Client: The target is ribosome-binding factor A.

Target sequence: MAKHRSNRLAETLKQEISQLIREELKDPRIGFVTVTSVEVADDLGNAKVYVSVLGDSQQAKDSLDALKRAAGFVRSEIGKRVRLRHAPEIVFKYDTSIEHGAHIAQLLRGVKQEEEKDEGESHDQ

Starting minibinder: HVEIEVEIDEERLDDGFLRLSAVIVIRFPHEGRVVEEIAQIVGNTREPPEEARRLFRLHILLTIARVLRRQ

Backbone model:
């Protein structure tokens, strides 16, 4: 099994799982979440779904718990949408590589203006 | 050049919840082709709508920055 194939599956799952969360999971305990990456085991039996959650530690915990409760549903839907012989088991995890930024939202609760400061059309790359 | 498109949806739900979602498409050149990265964000909240939108826009910006940093 080639590393290249598991990377392609990981990207496909990232998009499909993100779409499922956006379209199908109506649990209001899911706060502001983004799927940041998916890692698929070499045998394709397990997929770790890393999520970034905006909010304090409690809000992040509540969101992750809600996602974990939905893991079976997500696995079932992914099996249908991604035409896999065996859908991988879905495990949701925090994105710890840059998760320290999750507390930025608390700092910005004190900044209530600036909704129209985004002039991003003149950015340099 | 990097091109960024953001489509935002807002939906009022029962019991005072506001559902915010976005699809972010980021296109950048790579080896003579345009590579496309798509990020999707969702959130539900009872926060006042103006605060909810402010936090959501921040989440969009942080997500874009994360994607670009990984390229």
């Amino acid at each position: 099994m080639a590393k290249h194939r598991s990377n392609r599956l990981a990207e496909t799952l990232k998009q499909e799982i993100s779409q499922l969360i956006r379209e199908e999971l109506k649990d209001p305990r899911i706060g502001f979440v983004t799927v940041t990456s998916v890692e698929v085991a070499d045998d394709l039996g397990n997929a770790k779904v890393y999520v970034s959650v905006l909010g304090d530690s409690q809000q992040a915990k509540d969101s992750l718990d809600a996602l974990k409760r939905a893991a079976g549903f997500v696995r079932s839907e992914i099996g249908k949408r991604v035409r896999l012989r065996h859908a991988p088991e879905i495990v949701f995890k925090y994105d710890t590589s840059i998760e320290h930024g999750a507390h930025i939202a608390q700092l910005l609760r004190g900044v209530k203006q600036e909704e129209e400061k985004d002039e991003g059309e003149s950015h340099d790359q | 050049h990097v091109e960024i498109e953001v489509e935002i949806d807002e939906e009022r739900l029962d019991d005072g919840f506001l559902r915010l979602s976005a699809v972010i498409v980021i296109r950048f050149p790579h080896e003579g082709r345009v590579v496309e990265e798509i990020a999707q964000i969702v959130g539900n909240t009872r926060e006042p709508p103006e605060e909810a939108r402010r936090l959501f826009r921040l989440h969009i910006l942080l997500t874009i920055a994360r994607v670009l940093r990984r390229q």

Consultant: Every structure and binding outcome here is computed, not measured.

Client: What happens if the binder takes two swaps, glutamate 51 to aspartate and histidine 59 to phenylalanine?

Consultant: The pair is computed to be strongly favorable and becomes the current lead. In the binder's helix, His59 hydrogen-bonds to target Thr34. Phe59 rests against that residue instead, keeping contact with target Phe32, Val33 and Leu54. This largely nonpolar patch probably prefers a nonpolar ring. Position 51 makes no lasting contact either way, though the swaps aren't separated.

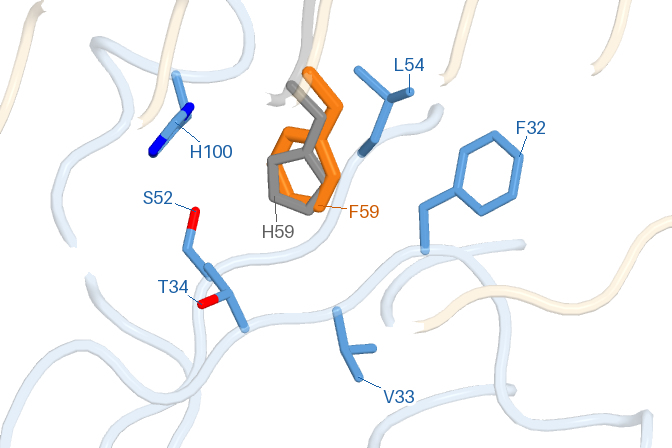
Histidine 59 to phenylalanine, old side chain gray and new orange, with target Phe32, Thr34 and Leu54 in blue. Throughout, dashed lines are the polar contacts of just the one model drawn; the discussion ignores those that don't recur across predictions.

Client: How about glutamate 11 to tyrosine with alanine 22 to tyrosine?

Consultant: That design is computed to be very unfavorable. In the current lead's strands, Glu11 forms a salt bridge with target Lys26, and Ala22 grazes target Arg22. The variant can't be placed reliably, so lost charge pairing and crowding are only guesses.

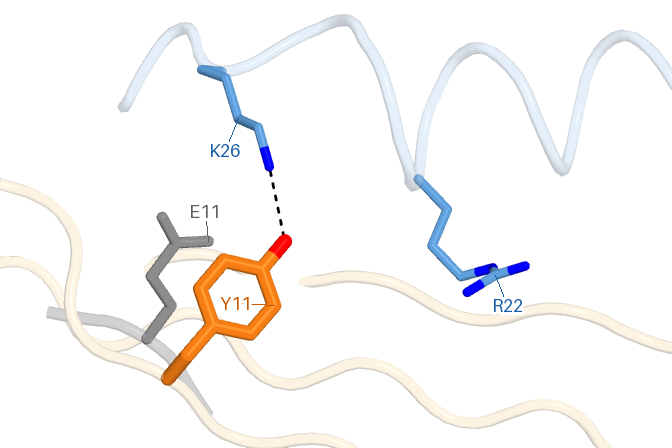
Glutamate 11 to tyrosine, with target Arg22 and Lys26.

Client: And arginine 66 to tryptophan?

Consultant: It is computed to be favorable, and the current lead takes it on. At this helix position, arginine touches only target Thr36, while tryptophan also reaches Ser97 and Ile98. Its broad ring plausibly buries more surface.

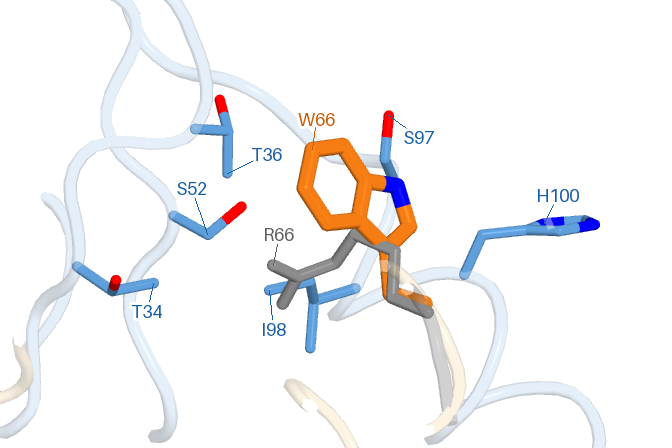
Arginine 66 to tryptophan, with target Thr36, Ser97 and Ile98.

Client: What of glycine 43 to threonine plus tryptophan 66 to tyrosine?

Consultant: The computed effect is highly unfavorable. Tyr66 touches the same target residues as tryptophan. Thr43, in the third strand, hydrogen-bonds to the backbone of target Phe32, but binder Leu20 and Thr45 lose contact with that residue. A side chain at 43 may disturb a close fit.

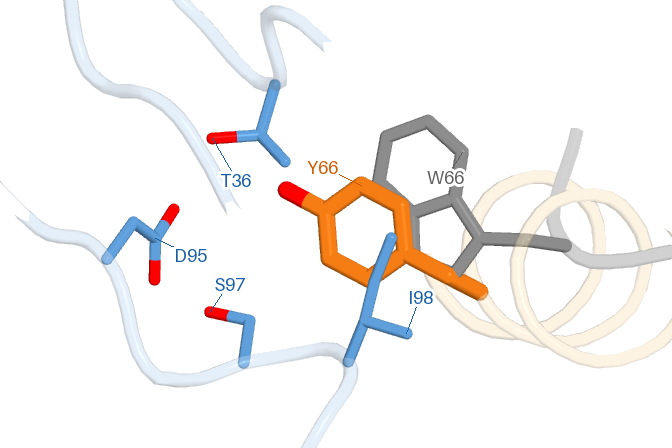
Tryptophan 66 to tyrosine, with target Thr36, Asp95, Ser97 and Ile98.

Client: Suppose phenylalanine 59 to arginine accompanies tryptophan 66 to tyrosine.

Consultant: Together they are computed to be strongly unfavorable. Tyr66 keeps its neighbors. Arg59 gains hydrogen bonds to target Thr34 and Ser52 and a salt bridge to Glu99, but leaves Phe32 and Val33. The polar bonds apparently can't repay the lost packing and the cost of partly burying a charge.

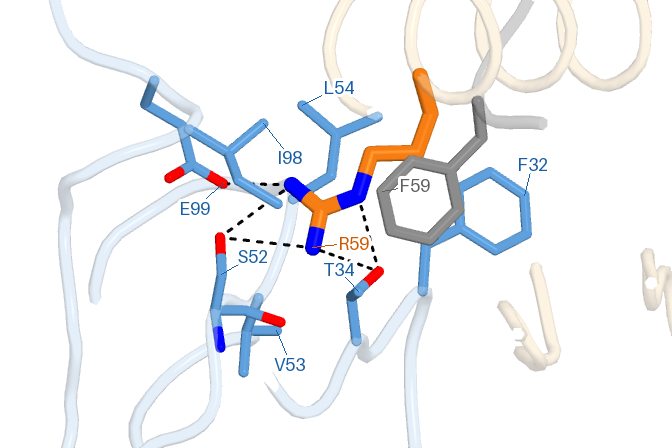
Phenylalanine 59 to arginine, with target Phe32, Thr34, Ser52 and Glu99.

Client: What about isoleucine 41 to tyrosine and glycine 43 to asparagine?

Consultant: The prediction is very unfavorable. The original strand residues lightly brush the target, Ile41 near Val33 and Thr34, Gly43 along Ile30 to Phe32. Larger residues may not fit, but there is no dependable model of this complex to show it.

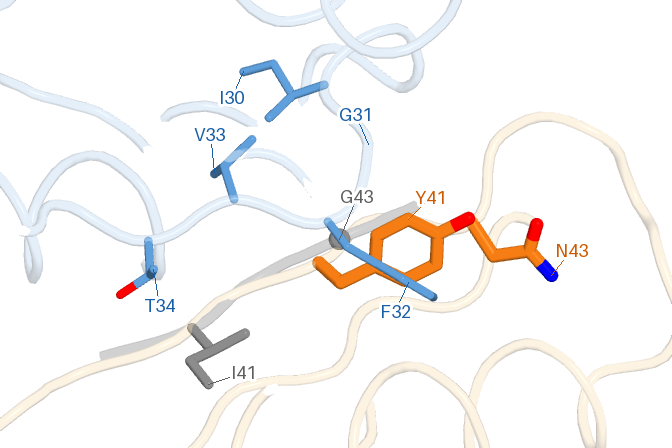
Isoleucine 41 to tyrosine and glycine 43 to asparagine, overlaid on the earlier pose beside target Ile30 through Thr34.

Client: And isoleucine 8 to glutamate with phenylalanine 56 to leucine?

Consultant: This design is computed to be favorable, so both swaps join the current lead. Position 8, in the first strand, has no stable target contact before or after. In the helix, Leu56 meets target Phe32 as phenylalanine does, and binder Phe59 adds target Ser52. The helix may settle better, but neither swap can be credited alone.

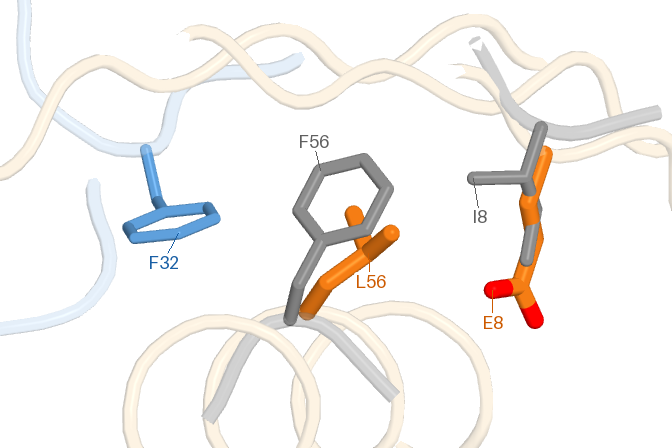
Phenylalanine 56 to leucine and isoleucine 8 to glutamate, with target Phe32.

Client: How does phenylalanine 59 to histidine fare with tryptophan 66 to tyrosine?

Consultant: It is computed to be highly unfavorable. His59 regains its hydrogen bond to target Thr34 but lacks phenylalanine's contacts with Ser52, Val53 and Ile98. Tyr66 drops a hydrogen bond that the current lead's tryptophan makes to target Ser97. Again, broad packing at 59 seems worth more than a polar bond.

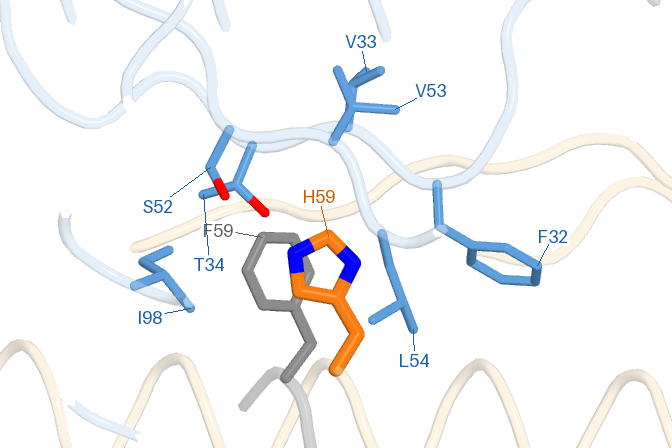
Phenylalanine 59 to histidine, with target Phe32, Thr34 and Leu54.

Client: What about arginine 19 to isoleucine plus glycine 43 to methionine?

Consultant: The pair comes out strongly unfavorable in the predictions. Arg19, in the second strand, hydrogen-bonds to the target backbone at Ile21, Arg22 and Leu25, which isoleucine's side chain cannot do. Methionine adds bulk where glycine skims target Gly31. Either could matter, as no trustworthy binding arrangement emerges.

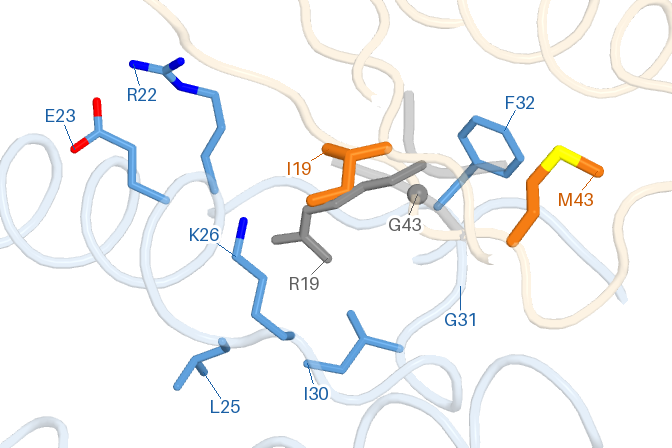
Arginine 19 to isoleucine and glycine 43 to methionine, overlaid on the earlier pose beside target Arg22, Leu25 and Gly31.

Client: And alanine 52 to tyrosine alone?

Consultant: That swap is computed to be very unfavorable. From the helix, Ala52 just reaches target Phe32. Tyrosine presses against it, while binder Thr45 loses that contact and Arg19 slips off target Lys26. The large ring probably displaces its neighbors.

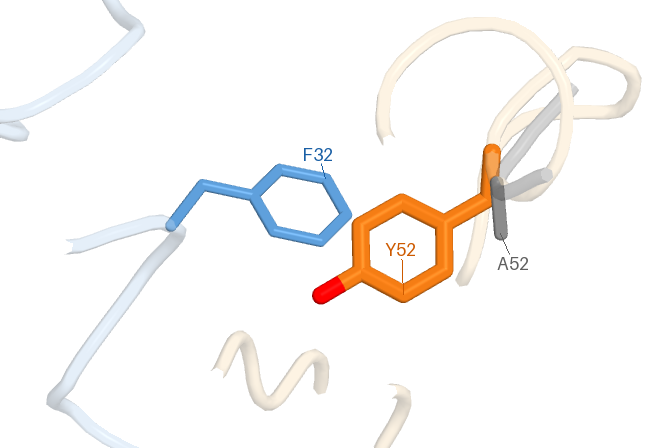
Alanine 52 to tyrosine, with target Phe32.

Client: What does leucine 58 to alanine do?

Consultant: It is computed to be about neutral, and the current lead stands. Leu58 only grazes target Leu54 and alanine makes no lasting contact, so there seems little to lose.

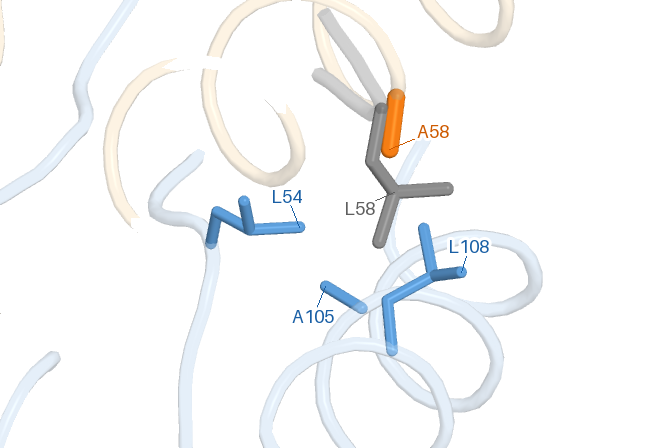
Leucine 58 to alanine, with target Leu54, Ala105 and Leu108.

Client: How about alanine 52 to isoleucine with phenylalanine 59 to leucine?

Consultant: The computed result is strongly unfavorable. Leu59 retains only target Phe32 from the ring's wide patch. Ile52 also meets Phe32, while binder Thr45 and Leu55 lose it. Too little bulk at 59 and too much at 52 may both contribute.

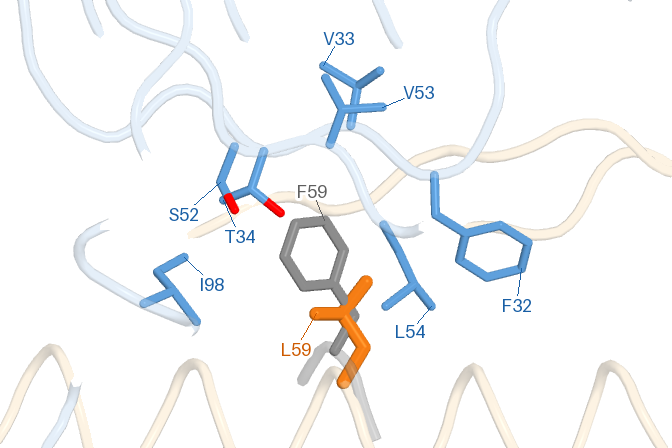
Phenylalanine 59 to leucine, with target Phe32, Leu54 and Ile98.

Client: And leucine 58 to histidine with leucine 62 to tyrosine?

Consultant: These helix swaps are computed to be unfavorable. His58 brushes target Ile104 and Leu108 instead of Leu54, and Tyr62 trades target Ala102 for His100 and Ile104. Binder Phe59 loses target Ile98, and Trp66 its bond to target Ser97, suggesting a disturbed fit nearby.

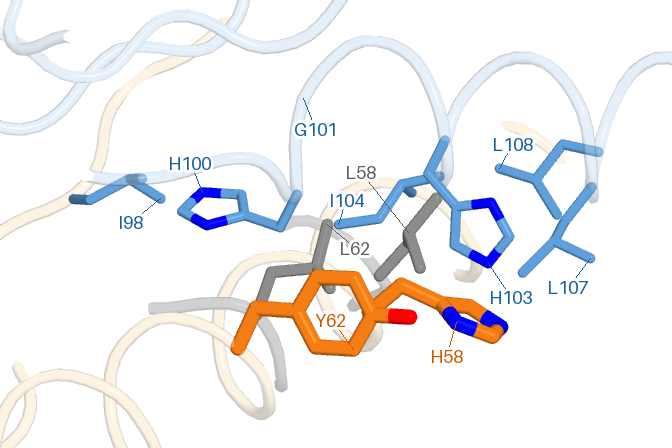
Leucine 62 to tyrosine and leucine 58 to histidine, with target His100, Ile104 and Leu108.

Client: What of leucine 20 to valine plus tryptophan 66 to tyrosine?

Consultant: Essentially no change is computed, so the current lead stays. Val20 still touches target Phe32, though binder Leu56 no longer does. Tyr66 keeps the packing without the bond to target Ser97. Tyrosine thus looks tolerable, which points to its partner swaps as the main trouble in earlier designs.

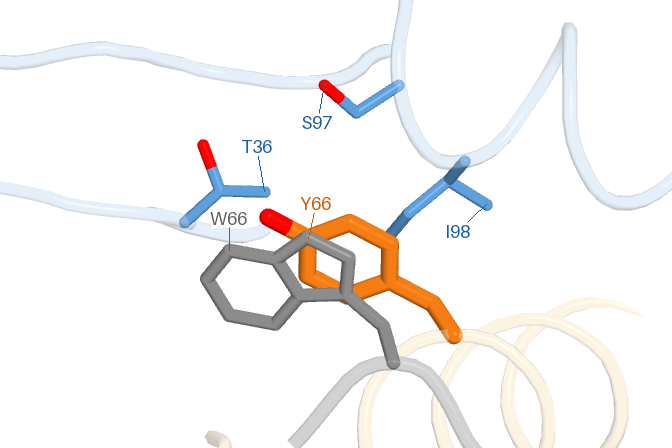
Tryptophan 66 to tyrosine, with target Thr36, Ser97 and Ile98.

Client: Suppose arginine 19 to glutamate comes with valine 42 to arginine.

Consultant: That design is computed to be unfavorable. Glu19 forms a salt bridge with target Lys26 but gives up arginine's hydrogen bonds to the target backbone. Arg42 bonds to that backbone, including at Asp27 and Ile30, where binder Asn44 loses its bonds. The new network apparently doesn't make up for the old.

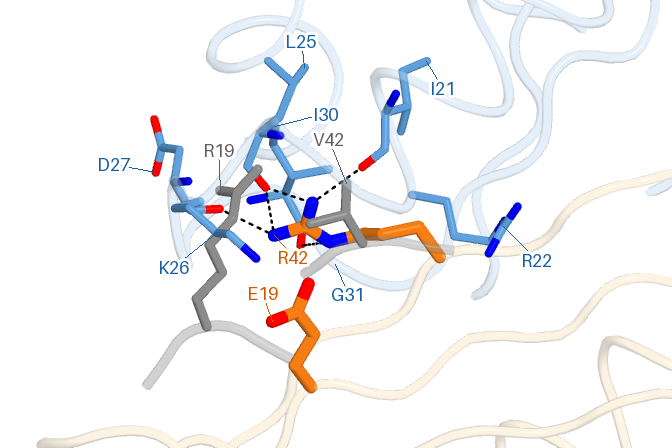
Valine 42 to arginine and arginine 19 to glutamate, with target Ile21, Lys26, Asp27 and Ile30.

Client: And valine 42 to tryptophan with asparagine 44 to tryptophan?

Consultant: They are computed to be highly unfavorable. Both rings touch more target residues, and backbone pairing with target Val33 and Ile30 survives. But Asn44's side-chain hydrogen bonds vanish, as do binder Arg19's to target Ile21 and Leu25. Bulk seems a poor substitute for those bonds.

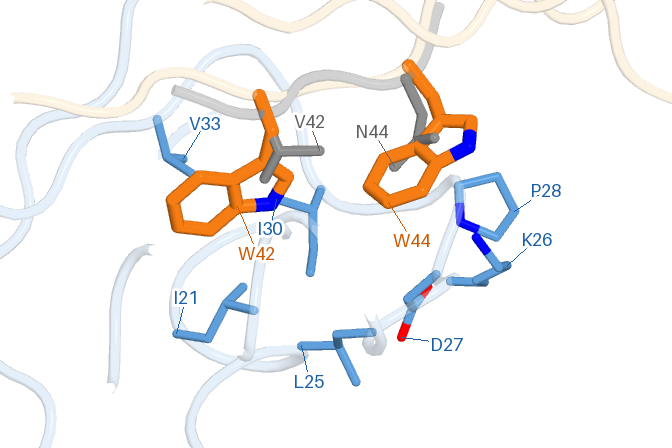
Valine 42 to tryptophan and asparagine 44 to tryptophan, with target Ile21, Leu25, Pro28 and Val33.

Client: What about phenylalanine 17 to isoleucine and phenylalanine 59 to asparagine?

Consultant: A large unfavorable change is computed. Ile17 preserves the contact with target Pro28, whereas small, polar Asn59 holds only target Leu54. That makes position 59 the likelier cause.

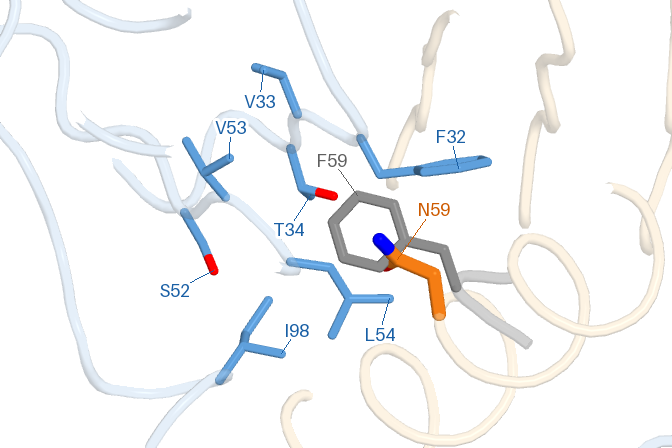
Phenylalanine 59 to asparagine, with target Phe32, Thr34 and Leu54.

Client: How does arginine 69 to asparagine fare?

Consultant: It is computed to be roughly neutral and isn't kept. Near the helix's end, Arg69 scarcely reaches target Ser97 and asparagine has no stable contact, so little appears to be at stake.

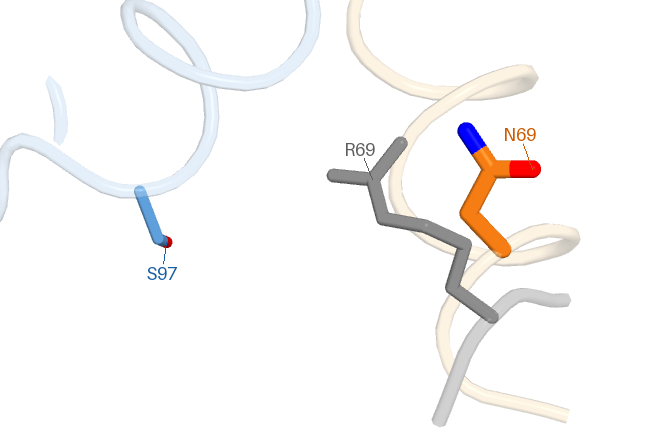
Arginine 69 to asparagine, with target Ser97.

Client: Which design is best overall?

Consultant: The current lead, computed to be far more favorable than the start. It carries isoleucine 8 to glutamate, glutamate 51 to aspartate, phenylalanine 56 to leucine, histidine 59 to phenylalanine and arginine 66 to tryptophan.

Its sequence: HVEIEVEEDEERLDDGFLRLSAVIVIRFPHEGRVVEEIAQIVGNTREPPEDARRLLRLFILLTIAWVLRRQ

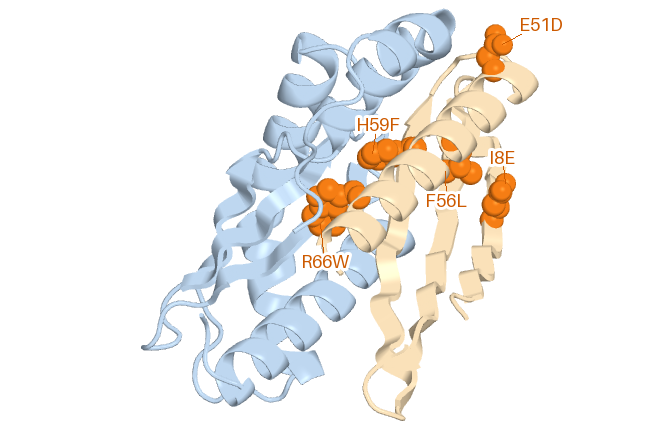
The whole final complex, target pale blue and binder pale orange, with side chains that differ from the start as orange spheres.

Client: So what does this target want from a binder?

Consultant: The predictions favor two aromatic residues on the binder's helix: phenylalanine at 59, covering the target patch around Phe32, Thr34 and Leu54, and tryptophan at 66, against target Thr36, Ser97 and Ile98. Tyrosine appears acceptable at 66.

In the strands, they favor keeping Arg19 and Asn44 to hydrogen-bond with the target backbone, and compact Val42 paired with target Val33, though these positions change only in double swaps.

They argue against polar or smaller residues at 59, bulk at 52, and probably anything larger than glycine at 43. Near target Phe32 especially, a new contact tends to be predicted unfavorable when it displaces existing ones.